Side-chain substitutions in a nanobody against a bacterial DUF1330 protein

The target is a bacterial DUF1330 domain-containing protein.

Target sequence: MAAYLVAFVTAHGLDWFSAYQANVPPIVRKHGGRYLAVPKSIPNAVEILEGMASAPGAIVLFSFPSMPAIKAFLADPNYAPYRNARIAATESTFFAFENDDGASQFLGQ

Starting nanobody, numbered sequentially along the chain: QLQLVESGGGLVQAGGSMRLSCAASRNIIDMVLGWHRQAPGKQRELVAKIVDTSTIYADSVKGRFTISRDNTKNTVYLQMNSLKVEDTAVYYCAAHDLYEFRDYWGQGTQVTVSS

All structures and binding outcomes here are predictions from modeled complexes, not measurements.

The first variant carries F101L in the binder's CDR3 loop, where F101 rests against the helical target residues K71 and L74. In this variant, the binder's predicted hold on the target is weaker than in the starting design. The complex cannot be modeled with confidence, but leucine may lack the broad, flat surface that the ring offers these two side chains. F101 stays.

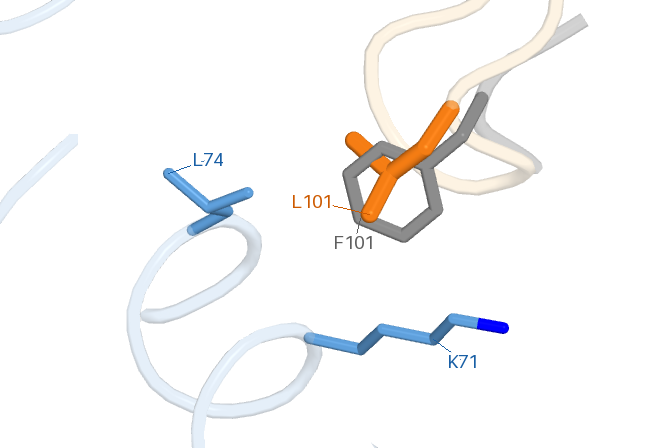
F101L beside target K71 and L74, with the old side chain in gray, the new one in orange and target residues in blue. Dashes in these pictures mark polar contacts in a single prediction; the discussion ignores those that don't recur across predictions.

V32I adds one carbon to a CDR1 side chain that touches I87, on a target helix. Introduced into the starting binder, V32I is a predicted setback for binding. No reliable pose emerges. Since both side chains are hydrophobic and branched, a shortage of room beside target I87 is a plausible cause.

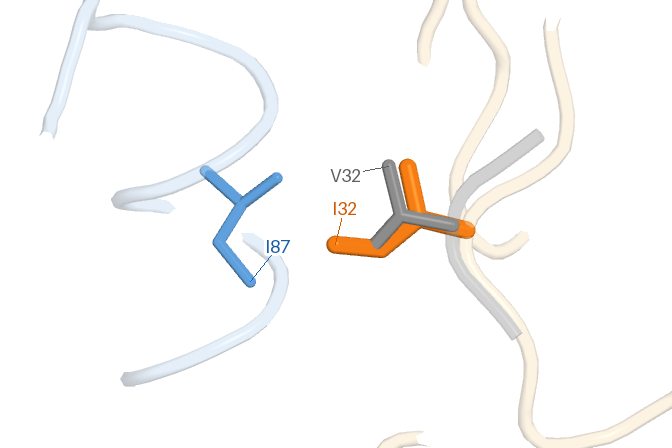
V32I beside target I87.

The next variant combines L98D, Y99V and F101W in CDR3. Binder L98 lies against target R83, Y99 against target A75, and F101 against target K71 and L74. In the presence of these substitutions, modeled binding appears greatly diminished. The new side chains cannot be placed with confidence. Charge, size and shape change together along the loop, so no single substitution can be blamed.

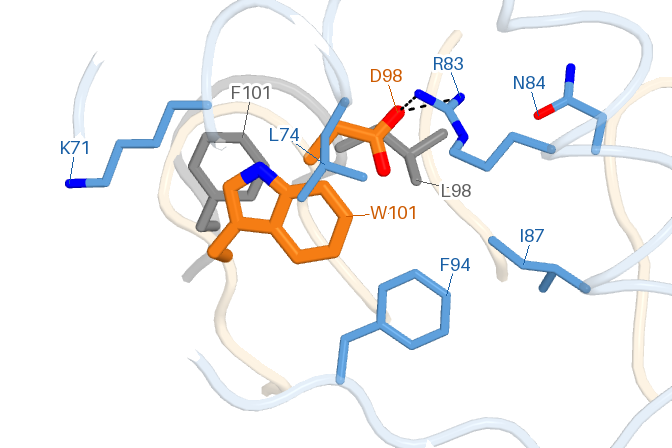
F101W and L98D among target K71, L74, R83, N84, I87 and F94.

In CDR2, V51S is paired with D52E. Binder V51 nestles among the helical target residues N84, I87 and A88, while D52 only grazes target N84. The pair is predicted to be unfavorable for binding. The resulting pose is uncertain. Serine may give up the nonpolar contact that valine supplies, although its effect cannot be separated from that of the glutamate.

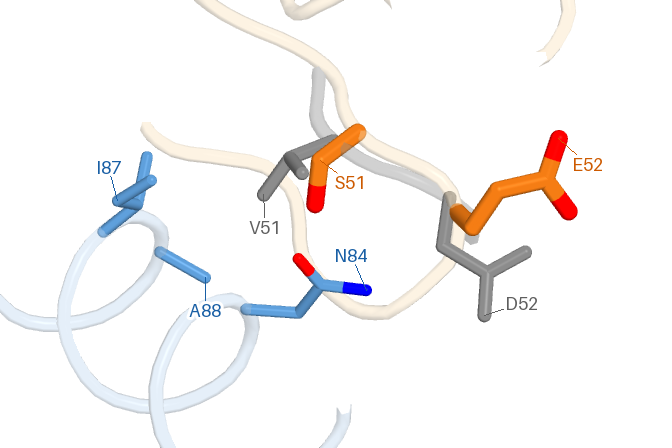
V51S and D52E, laid onto the starting design's pose, near target N84, I87 and A88.

V32L, L98E and Y99W replace binder residues that touch target I87, R83 and A75, respectively. In this variant, the binder's computed hold on the target is much weaker. There is no dependable model of the new contacts. Crowding by the larger residues and the cost of burying a charge are both possible explanations. The starting sequence remains the best design so far.

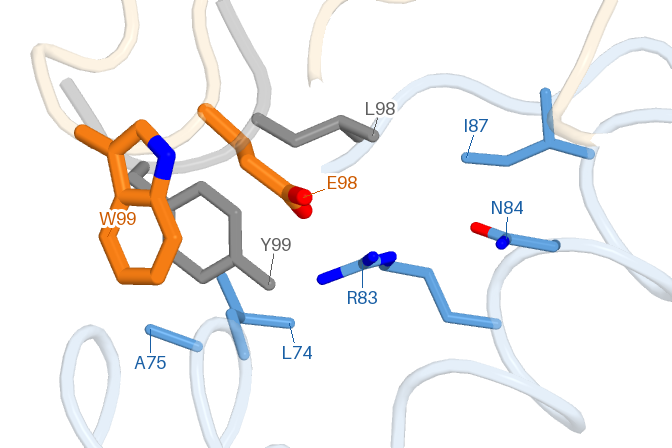
L98E and Y99W, laid onto the starting design's pose, near target L74, A75, R83, N84 and I87.

I56R changes a CDR2 residue that leans on H12, in a target loop. Introduced into this binder, I56R is a large predicted improvement for binding. The arginine keeps the contact with target H12, adds a hydrogen bond to it and reaches target A88, which binder K49 now touches as well. Arginine probably suits the site because its long stem supplies packing while its tip offers hydrogen bonds that isoleucine cannot make. This variant becomes the best design so far.

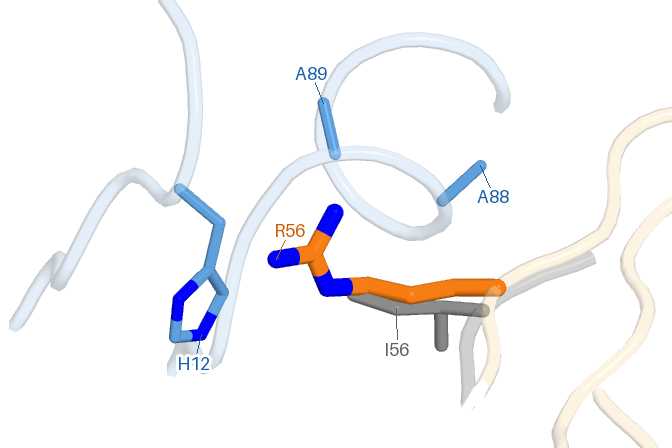
I56R with target H12, A88 and A89.

With R56 in place, Y99L and D103N are made in CDR3. Binder Y99 contacts target A75, and D103 has no lasting contact with the target. In the presence of the pair, predicted binding appears enhanced. L99 still meets target A75, N103 finds no steady partner, and binder K49 loses its contact with target A88. These contacts do not explain the gain, and neither substitution can take sole credit. Both are carried forward in the best design so far.

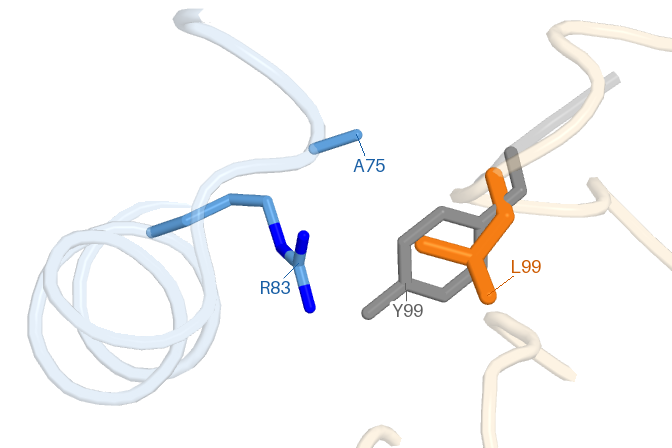
Y99L near target A75 and R83.

The next variant adds D52T, L98Q and F101L. Binder D52 brushes target N84, L98 lies along target R83, and F101 covers target K71 and L74. The combination is predicted to be strongly unfavorable for binding. T52 and L101 keep their predecessors' partners, and Q98 stays against target R83 while forming hydrogen bonds to it and to target N84. Binder L99, however, leaves target A75. New hydrogen bonds need not be a net gain, since polar groups must shed water to form them, and F101L has already fared poorly alone.

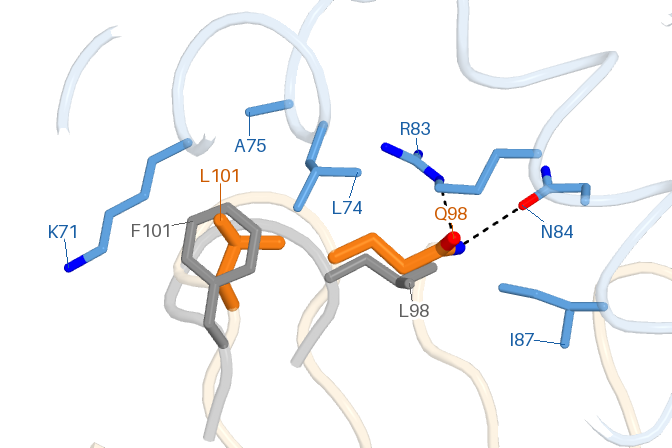
L98Q and F101L with target K71, L74, A75, R83, N84 and I87.

R56N and F101L together replace the arginine bonded to target H12 and the ring that meets target K71 and L74. In this variant, the binder's predicted hold is far weaker than in the best design so far. L101 retains both partners, but N56 only skims target H12 and A88. Asparagine seems too short to reproduce the arginine's hydrogen bond, and removing the ring probably adds to the cost.

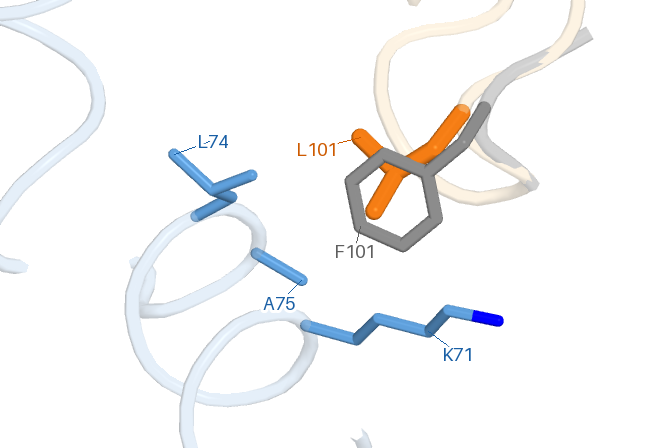
F101L near target K71, L74 and A75.

L99V and F101D alter the CDR3 residues that face target A75 and the target pair K71 and L74. Introduced into this binder, they are a major setback for predicted binding. No trustworthy pose results. Aspartate might seem a natural partner for target K71, but the original ring probably uses the lysine's hydrocarbon stem, together with target L74, as a nonpolar surface. The valine may also contribute to the loss.

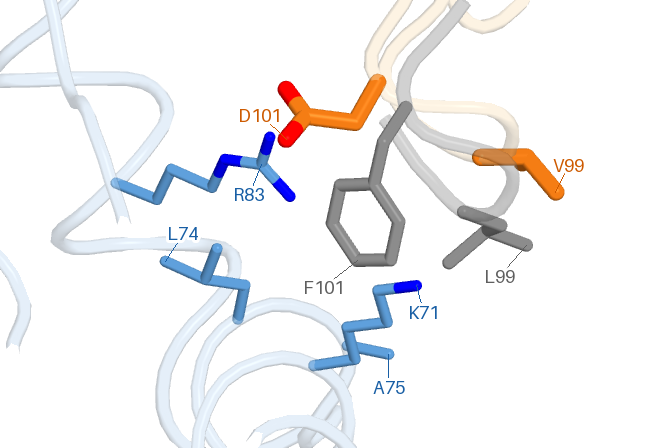
F101D and L99V with target K71, L74, A75 and R83.

R56I puts isoleucine back in place of the arginine that touches and hydrogen-bonds to target H12. In the presence of R56I, modeled binding appears diminished. The isoleucine settles against target A88 and no longer engages target H12. This single substitution shows that the preference for arginine persists with the altered CDR3, probably because of its reach and polar tip.

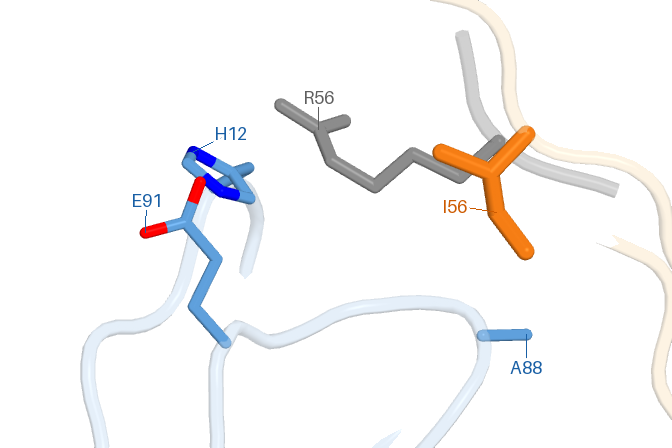
R56I with target H12, A88 and E91.

L98D, this time alone, replaces the binder leucine lying against target R83. L98D is predicted to be highly unfavorable for binding. The binder cannot be positioned reliably, so the reason is an inference: leucine likely covers the nonpolar part of the target arginine, which a short, charged aspartate cannot do. An opposite charge nearby does not guarantee a useful salt bridge.

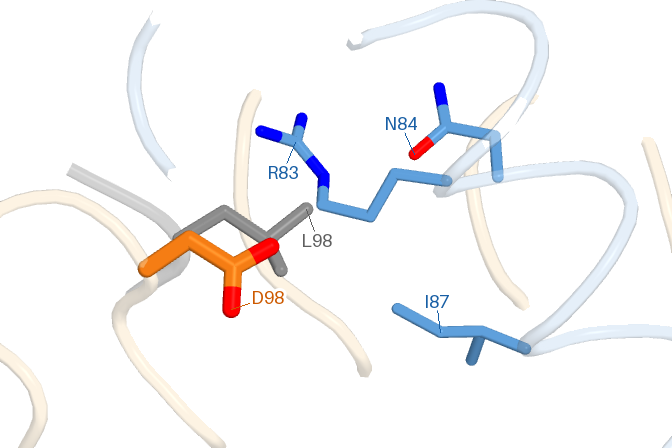
L98D near target R83, N84 and I87.

F101Y adds a hydroxyl group to the binder ring that sits on target K71 and L74. In the F101Y variant, the binder's hold is expected to be much weaker. Tyrosine keeps both contacts, but binder L99 loses touch with target A75. The hydroxyl may be hard to accommodate and may shift the loop, although the contacts alone hardly account for so large an effect.

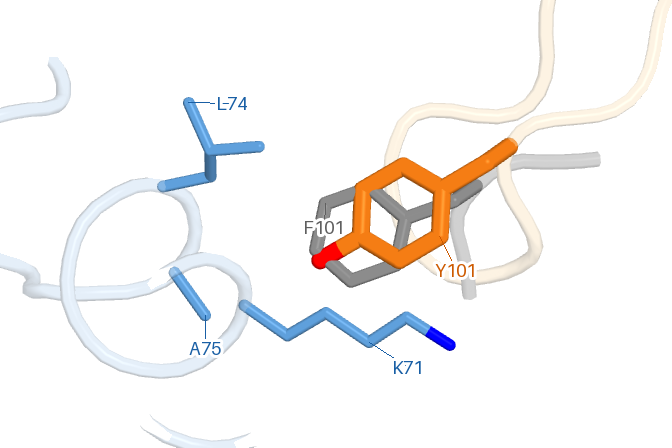
F101Y beside target K71, L74 and A75.

V32L and R56E change the binder's contacts with target I87 and H12, respectively. Introduced together, they are a severe predicted setback for binding. L32 still meets target I87, whereas E56 loses the hydrogen bond and makes only glancing contact with target H12 and A88. The reversed charge may also be repelled by nearby target E91, and a cost from the larger leucine cannot be excluded.

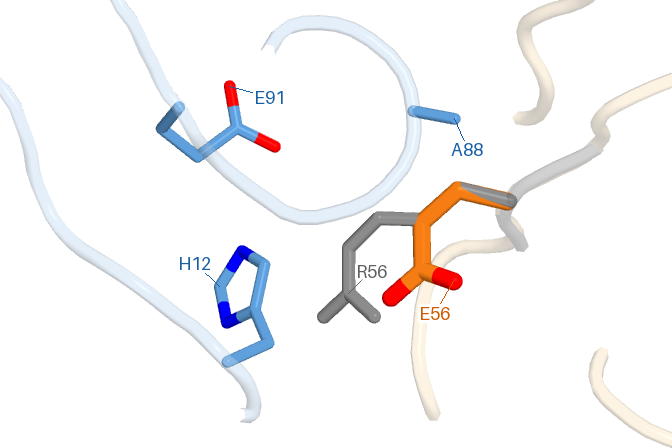
R56E with target H12, A88 and E91.

K49S shortens a CDR2 lysine that hydrogen-bonds to the target backbone at I87 and T90, where a helix gives way to a strand. In the presence of K49S, computed binding appears sharply diminished. Serine makes no persistent contact, and binder R56 loses its packing against target H12. Lysine probably has the length to deliver a charged donor to the backbone carbonyls, and it may also help hold the neighboring contacts in place.

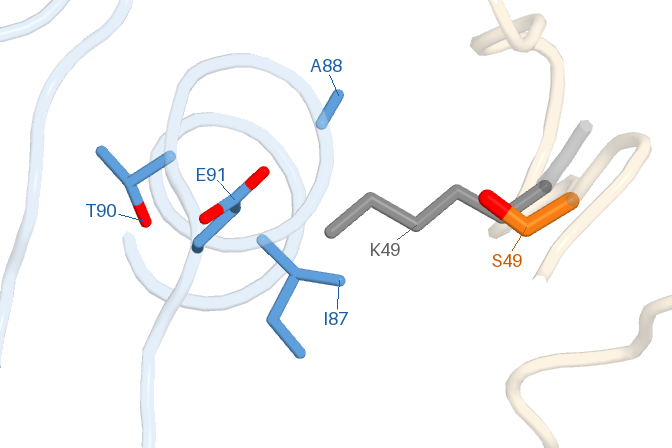
K49S near target I87, A88, T90 and E91.

V51Y puts an aromatic ring where the binder's valine fits among target N84, I87 and A88. V51Y is predicted to be very unfavorable for binding. No convincing pose is found, and tyrosine is probably too bulky for a position so close to the helix. The best design so far still carries only I56R, Y99L and D103N.

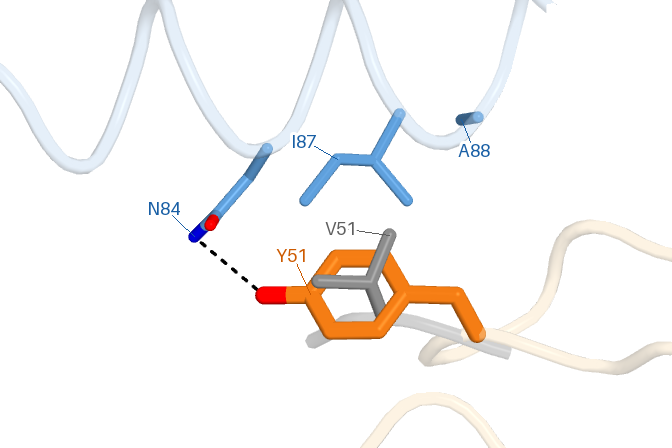
V51Y beside target N84, I87 and A88.

Another variant combines D52E, S54L and L99K. Binder D52 and S54 make only marginal contact with target N84 and A88, respectively, while L99 rests on target A75. In this variant, the binder's predicted hold on the target is stronger. E52 forms a hydrogen bond to target N84, and L54 lies across target N84 and A88. K99 has no steady contact, and binder V51 no longer reaches target A88. The longer CDR2 side chains plausibly gain more than is lost elsewhere, although the individual contributions are unresolved. All three substitutions are kept.

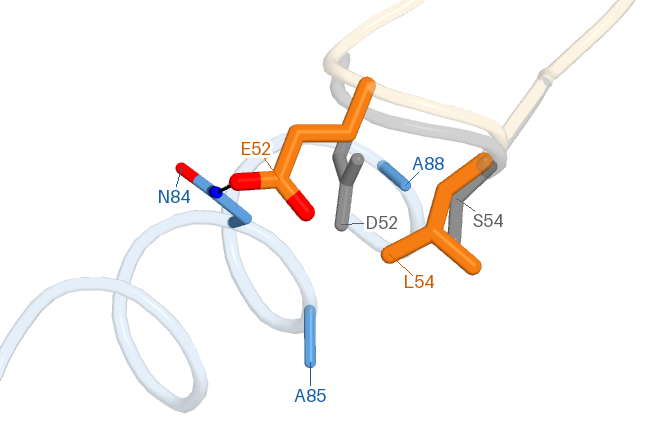
S54L and D52E with target N84, A85 and A88.

This variant is the best design overall. It differs from the start by D52E, S54L, I56R, Y99K and D103N, its predicted binding is far better, and its interface is modeled with confidence.

Final sequence: QLQLVESGGGLVQAGGSMRLSCAASRNIIDMVLGWHRQAPGKQRELVAKIVETLTRYADSVKGRFTISRDNTKNTVYLQMNSLKVEDTAVYYCAAHDLKEFRNYWGQGTQVTVSS

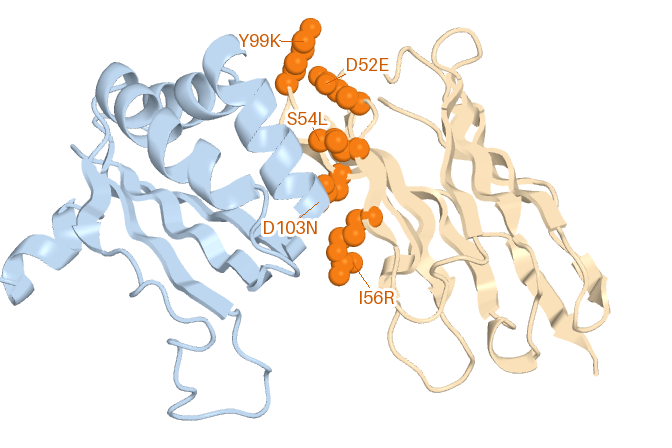
The final complex, with the target in pale blue, the binder in pale orange and the side chains that differ from the start as orange spheres.

Against this target, the predictions favor long, positively charged side chains at binder positions 49 and 56. K49 bonds to the target backbone at I87 and T90, R56 bonds to target H12, and in the final model both form salt bridges with target E91. Along the target helix bearing N84, I87 and A88, the favored binder has compact valines at positions 32 and 51, where space seems limited. Glutamate at 52 and leucine at 54 extend the contact with that helix, although their support comes from a combined variant.

In CDR3, the predictions favor hydrophobic residues even opposite charged ones: leucine at 98 against target R83, and phenylalanine at 101 against target K71 and L74. Binder position 99 seems more permissive, since the final design does without its contact. The substitutions to avoid are those that shorten K49 or R56, enlarge V32 or V51, put an acid at 98, or exchange F101 even for relatives as close as leucine and tyrosine.